# Side-chain changes in a minibinder against TnpB

The target is the IS66 family insertion sequence element accessory protein TnpB, from the Bacteroidota/Chlorobiota group.

Target sequence: MIGFNSQQKYYLHVEPVDMRKGLHSLCGVVRNELESEPTDGNVYIFFSRSYQTVKMLVWDKDGFVVYGKWLARGRFEKITSAIAEKKYELTYHYLIMLLSGVSLIGVKQRPRYKLN

Starting minibinder: DFEEFKKEFVKALVEALKNGRSVEEISELVDFFGGDMADEFGLPEPFIKLTKEQIKELLKAAKEFKKNNPDEETLELELKKNIETFPPKFKLN

Co-folded model of the target and the binder:
């Protein structure tokens, strides 16, 4: 259940993060590493080192929401390997394909995943 | 809703053990669940912590349970039992 829309921007934190980071810690990452304000209404996306899990942080009106997803098998596809910046803008289309397990470059479907 | 969180975590861990996920992958899954819960309850560290050695023990036991339990329902029950008696224990308010 996600209230994402076309007016939001989607920013990837390029380096994987420690999944022990929760809401408060992720807000700190946005401010300190991405030099951005976590309350700006944009969606901030964080992957684990194995790309098995993802967290998405967004300010929703009067509170923060952290969406989390883990895969029972398989991994999310690594989006880029050559980005020098800490923050990378994703298109909504790419985000949806990534979360559904469709390869962004290849021709094969990734293994199925479960929503949690 | 600590009980719902606990159920979700146990479910995720059972699936990871059944699918033969690596020690590193399971560690990240534990961190994924533990971090959000600590923030929600205002704790300085996660409710749930497992060392890599503990995860190796769970994986070893899961391998034996699979050999000894031919149906998936019985396997899941044994895995849940093992997890729930294994340190660290879940803390309740």

Every structure described here, and every gain, loss or tie in binding, is computed rather than measured.

## Step 1: E28D

Glu28, in the binder's second helix, hydrogen-bonds to the target's Ser48 and Ser50 and rests against Arg49. Modelled with the target, the E28D variant is seemingly a weaker binder, and the starting design stays. No reliable pose emerges. Aspartate keeps the charge but is one methylene shorter, so it may fall short of the serines.

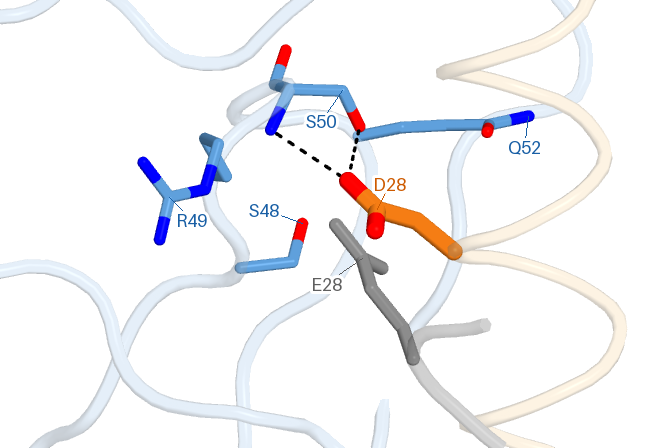
E28D beside the target's Ser48, Arg49, Ser50 and Gln52, with the old side chain gray, the new one orange and target residues blue. Only one of the repeated predictions is pictured each time, with dashes for its possible hydrogen bonds; the discussion ignores those that don't recur across predictions.

## Step 2: G35S

Gly35, further along that helix, only grazes the target's Met19, Arg20 and Gly22. Due to G35S, the predicted interaction is reinforced, and this becomes the best design so far. Serine hydrogen-bonds to Lys55 and the Met19 backbone while leaning on Arg20. Its small hydroxyl group probably reaches polar partners without crowding them.

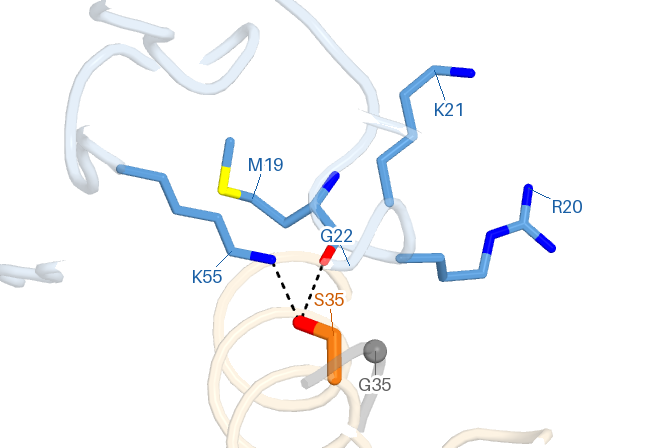
G35S with the target's Met19, Arg20, Lys21, Gly22 and Lys55.

## Step 3: E8Y and F33W

Glu8, in the binder's first helix, has no steady contact, while Phe33, in the second, lies against the target's Trp70. Following E8Y and F33W, the binder is predicted to bind far more weakly, and both are dropped. The complex cannot be modelled with confidence. Extra aromatic bulk may crowd Trp70, but neither change can be blamed separately.

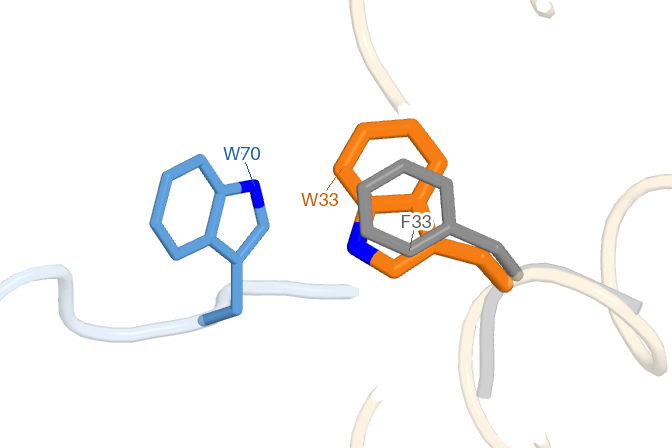
F33W near the target's Trp70, with the variant laid onto the earlier pose.

## Step 4: A12F

The binder's Ala12, in the first helix, also touches the target's Trp70. The computed affinity of the A12F variant, set against the best design so far, comes out far behind, so alanine stays. No dependable pose is found. A space that suits a methyl group probably cannot hold a phenyl ring.

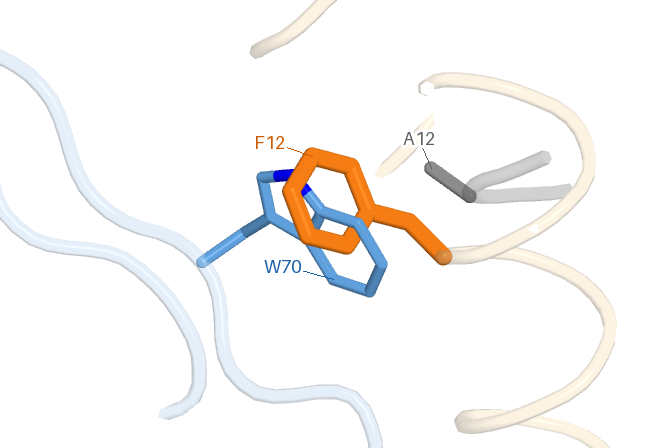
A12F near the target's Trp70, with the variant laid onto the earlier pose.

## Step 5: D36F

Asp36, in the binder's second helix, initially formed a salt bridge with the target's Lys55 but has no steady partner since G35S. The modelled D36F variant appears to be a stronger binder and is carried forward.

The ring settles against the target's Lys55, Val66, Tyr67, Gly68, Ile105 and Val107, and the binder's Phe5 and Phe33 now reach Ile105 too. The likely gain comes from covering a largely nonpolar patch that a carboxylate could not use.

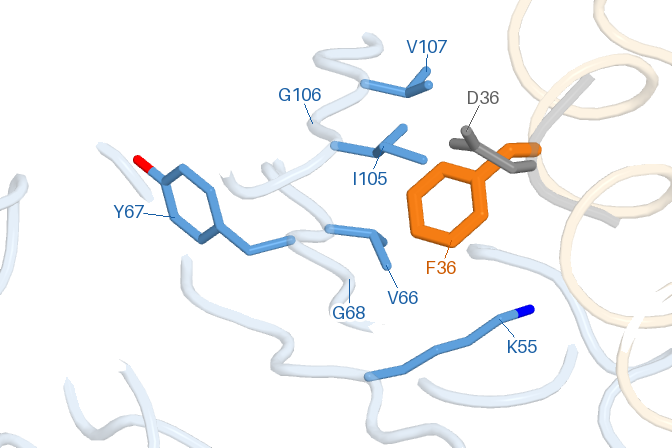
D36F among the target's Lys55, Val66, Tyr67, Gly68, Ile105 and Val107, with the old binder laid onto the new pose.

## Step 6: P87I

Pro87 sits in a binder loop with no lasting target contact. Under P87I, the predicted interaction is essentially undisturbed, and the change is not kept. Isoleucine finds no partner either, which probably explains the tie.

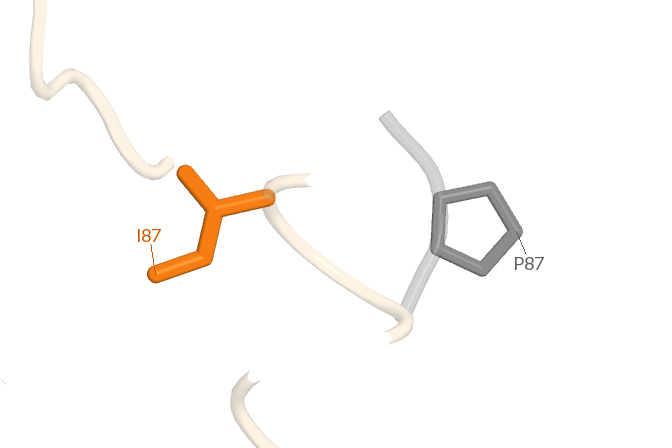
P87I, with the old binder laid onto the new pose and no target residue close enough to draw.

## Step 7: E25Q and D39N

In the binder's second helix, Glu25 touches the target's Gln52 and forms a salt bridge with Arg75. Asp39 lies against Gly22, Leu23 and Val107, hydrogen-bonding to the Leu23 backbone. Following E25Q and D39N, binding is expected to be far weaker, and the pair is discarded.

The variant has no convincing pose. Amides preserve shape but remove charge, which would cost the salt bridge and could weaken the backbone bond. Their separate effects are unknown.

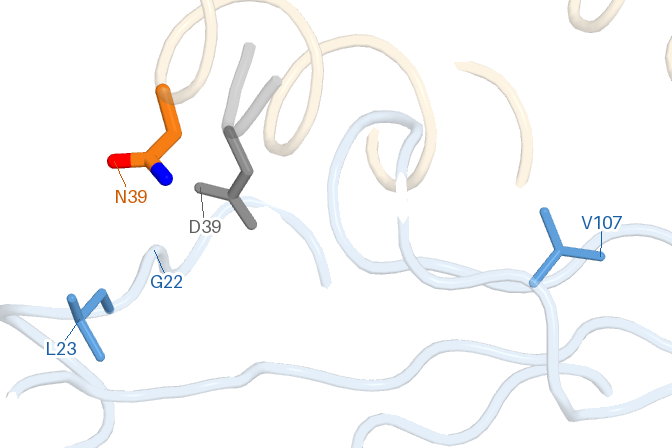
D39N beside the target's Gly22, Leu23 and Val107.

## Step 8: E28L

The binder's Glu28 now hydrogen-bonds to the target's Arg49 backbone as well as Ser48 and Ser50. The predicted affinity of E28L falls far behind that of the best design so far, so glutamate remains. The pose is uncertain, and leucine's side chain cannot form hydrogen bonds. Together with E28D, this suggests the site needs both reach and a polar tip.

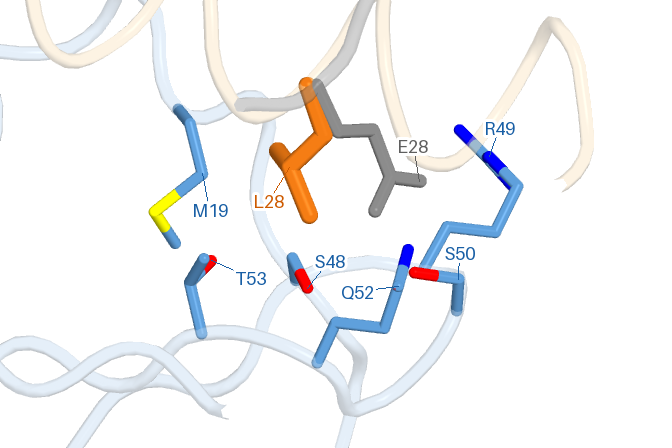
E28L near the target's Ser48, Arg49 and Ser50, with the variant laid onto the earlier pose.

## Step 9: D39S

This step changes the binder's Asp39 alone, where it meets the target's Gly22, Leu23 and Val107. In the modelled complex, D39S is seemingly a weaker binder and is set aside. Serine merely brushes Val107, and the binder's Glu28 loses its bond to Arg49. A short, neutral side chain probably cannot replace the carboxylate at the Leu23 backbone.

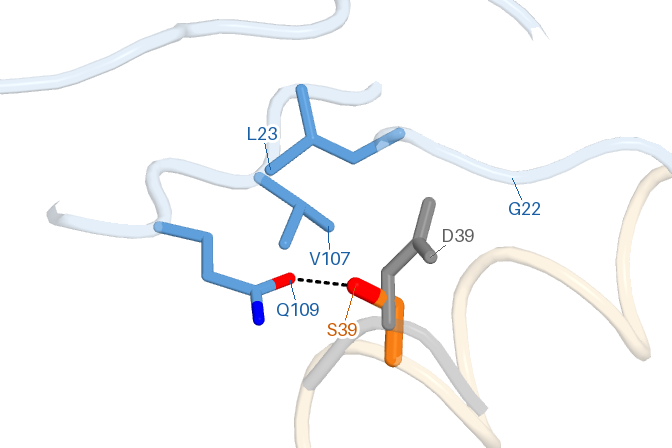
D39S with the target's Gly22, Leu23, Val107 and Gln109.

## Step 10: A12V

The binder's Ala12 rests on the target's Trp70. Due to A12V, the computed interaction is undermined, and alanine is retained. Valine still touches Trp70, but the binder's Phe5 loses contact with Ile105. The penalty is milder than with phenylalanine, consistent with a tight space in which added bulk is increasingly costly.

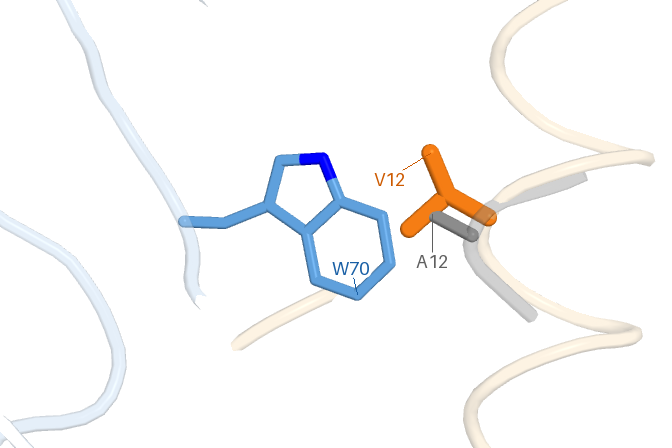
A12V beside the target's Trp70.

## Step 11: F33L

The binder's Phe33 now spans the target's Trp70 and Ile105. Following F33L, the design is predicted to bind more weakly, so phenylalanine stays. Leucine leaves Trp70 and scarcely reaches Ile105. Several other contacts lapse, and the binder's Lys49 approaches the similarly charged target Arg20. The broad aromatic ring apparently fills this space better than a smaller aliphatic group.

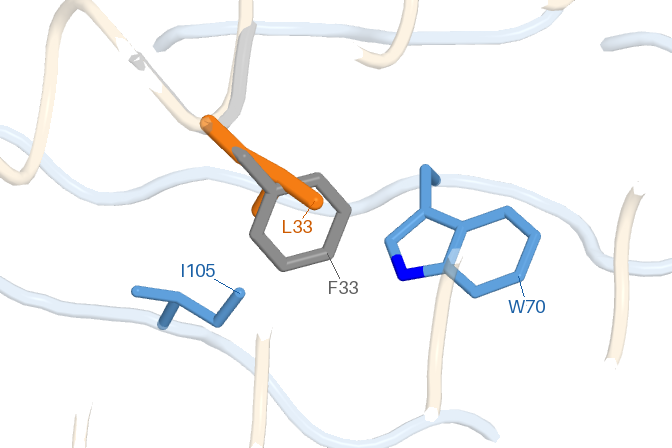
F33L with the target's Trp70 and Ile105.

## Step 12: N19S and F36E

Asn19, in the binder's first helix, hydrogen-bonds to the target's Ala72 backbone, while Phe36 covers the patch around Val66 and Ile105. With N19S and F36E, predicted affinity comes out far behind the best design so far, and neither is kept.

The pose shifts and both new residues make only glancing contacts. The binder's Phe5 and Phe33 leave Ile105, and its Ser35 switches backbone partners. Placing a charge on the nonpolar patch is a plausible cause, though the lost asparagine bond may contribute.

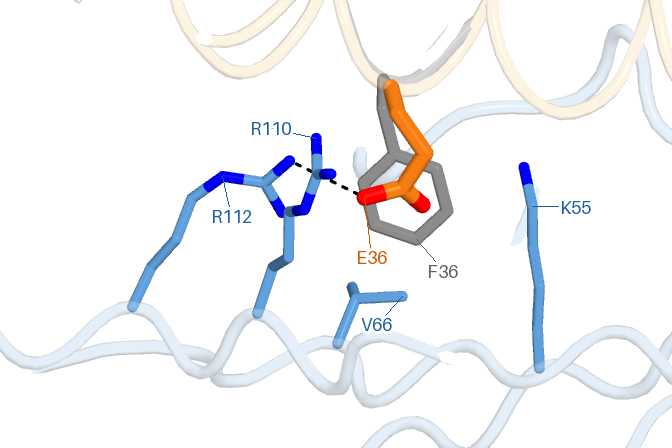
F36E near the target's Lys55, Val66, Arg110 and Arg112, with the old binder laid onto the new pose.

## Step 13: R21A

Arg21, in the loop between the binder's first two helices, touches the target's Arg73 and hydrogen-bonds to Gln52 and the backbones of Leu71 and Gly74. The R21A variant is modelled as a weaker binder and is dropped. Alanine makes no steady contact, presumably because it lacks arginine's length and hydrogen-bond donors.

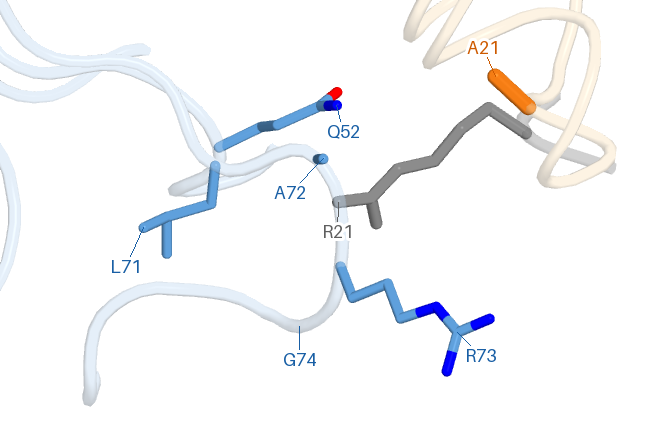
R21A with the target's Gln52, Leu71, Ala72, Arg73 and Gly74.

## Step 14: L29T

Leu29, in the binder's second helix, sits against the target's Trp70. Due to L29T, the predicted interaction is severely undermined, and leucine stays. No trustworthy pose results. Threonine is shorter, more polar and less suited to helices, so it may disturb either the contact or the binder's fold.

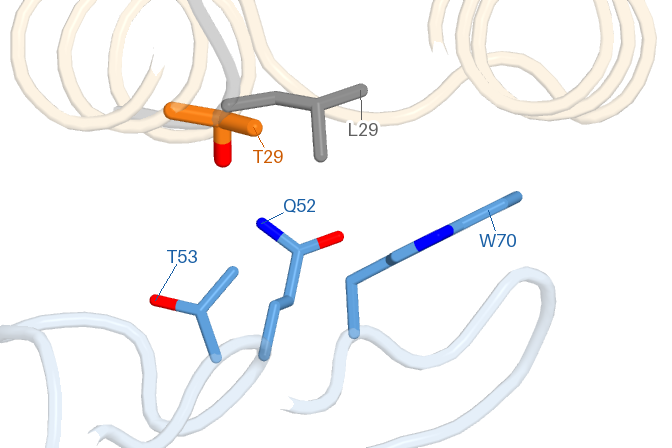
L29T near the target's Gln52, Thr53 and Trp70, with the variant laid onto the earlier pose.

## Step 15: V14P

Val14, in the binder's first helix, makes no steady target contact. Following V14P, binding is computed to be weaker, and the change is rejected. Proline stays clear of the target too, although the binder's Glu8 gains contacts with Trp70 and Ile105, and its Lys49 nears the target's Arg20. Lacking a backbone NH, proline may distort the helix.

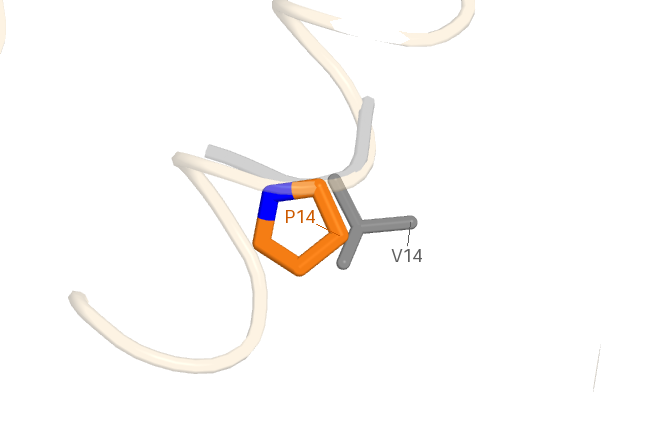
V14P, with no target residue close enough to draw.

## Step 16: F5L and E45Q

Phe5, in the binder's first helix, touches the target's Ile105, while Glu45, in a binder loop, has no steady partner. With F5L and E45Q, predicted affinity comes out far ahead of the best design so far, and both are kept.

Leu5 only skims Ile105 and Val107, and Gln45 finds no partner. The binder's Glu8 now hydrogen-bonds to Trp70 and nestles against it and Ile105, while Glu28 loses its bond to Arg49. A smaller residue 5 may let the helix settle, but Glu8 makes similar contacts in the V14P variant. The contacts therefore do not explain so large a gain, and neither change can be credited alone.

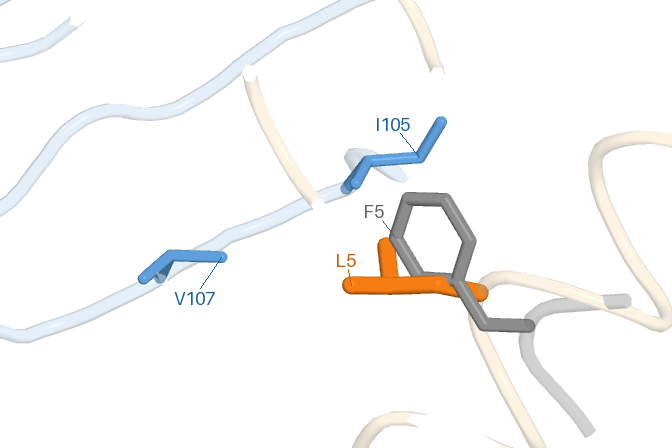
F5L beside the target's Ile105 and Val107.

## The resulting design

The best design overall carries F5L, G35S, D36F and E45Q. It is predicted to bind far better than the starting design, with a confidently modelled interface.

Final sequence: DFEELKKEFVKALVEALKNGRSVEEISELVDFFGSFMADEFGLPQPFIKLTKEQIKELLKAAKEFKKNNPDEETLELELKKNIETFPPKFKLN

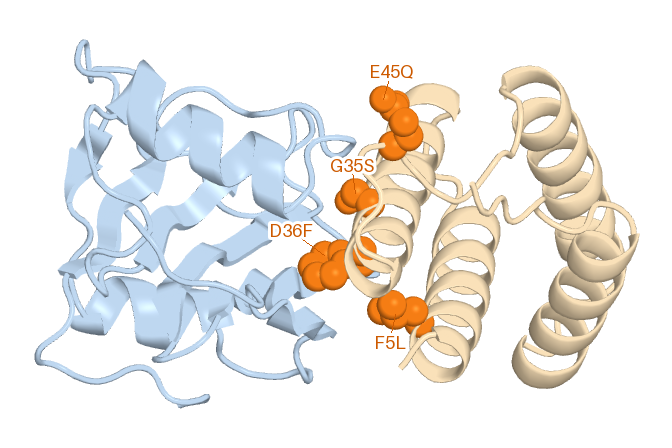
The whole final complex, with the target pale blue, the binder pale orange and side chains that differ from the start as orange spheres.

## What this target wants from a binder

The predictions favor a closely fitted nonpolar center over the target's Trp70, Val66, Ile105 and Val107. On the binder, this means phenylalanine at 33 and 36, a small alanine at 12 and leucine at 29. Phe32 also makes broad contact here, though it is never varied. Leu5 and Gln45 are favored as a pair.

Around that center, the predictions favor polar side chains of the appropriate length. The binder's Arg21 reaches the target's Leu71 and Gly74 backbones, Glu28 reaches Ser48 and Ser50, Ser35 meets Met19 and Lys55, and Asp39 meets the Leu23 backbone. Binder residues Asn19 and Glu25 have plausible roles at Ala72 and Arg75, but neither is tested alone.

The models argue against added bulk at binder position 12, smaller side chains at 21, 28, 29, 33 or 39, a nonpolar residue at 28, proline within the first helix and, probably, a negative charge at 36.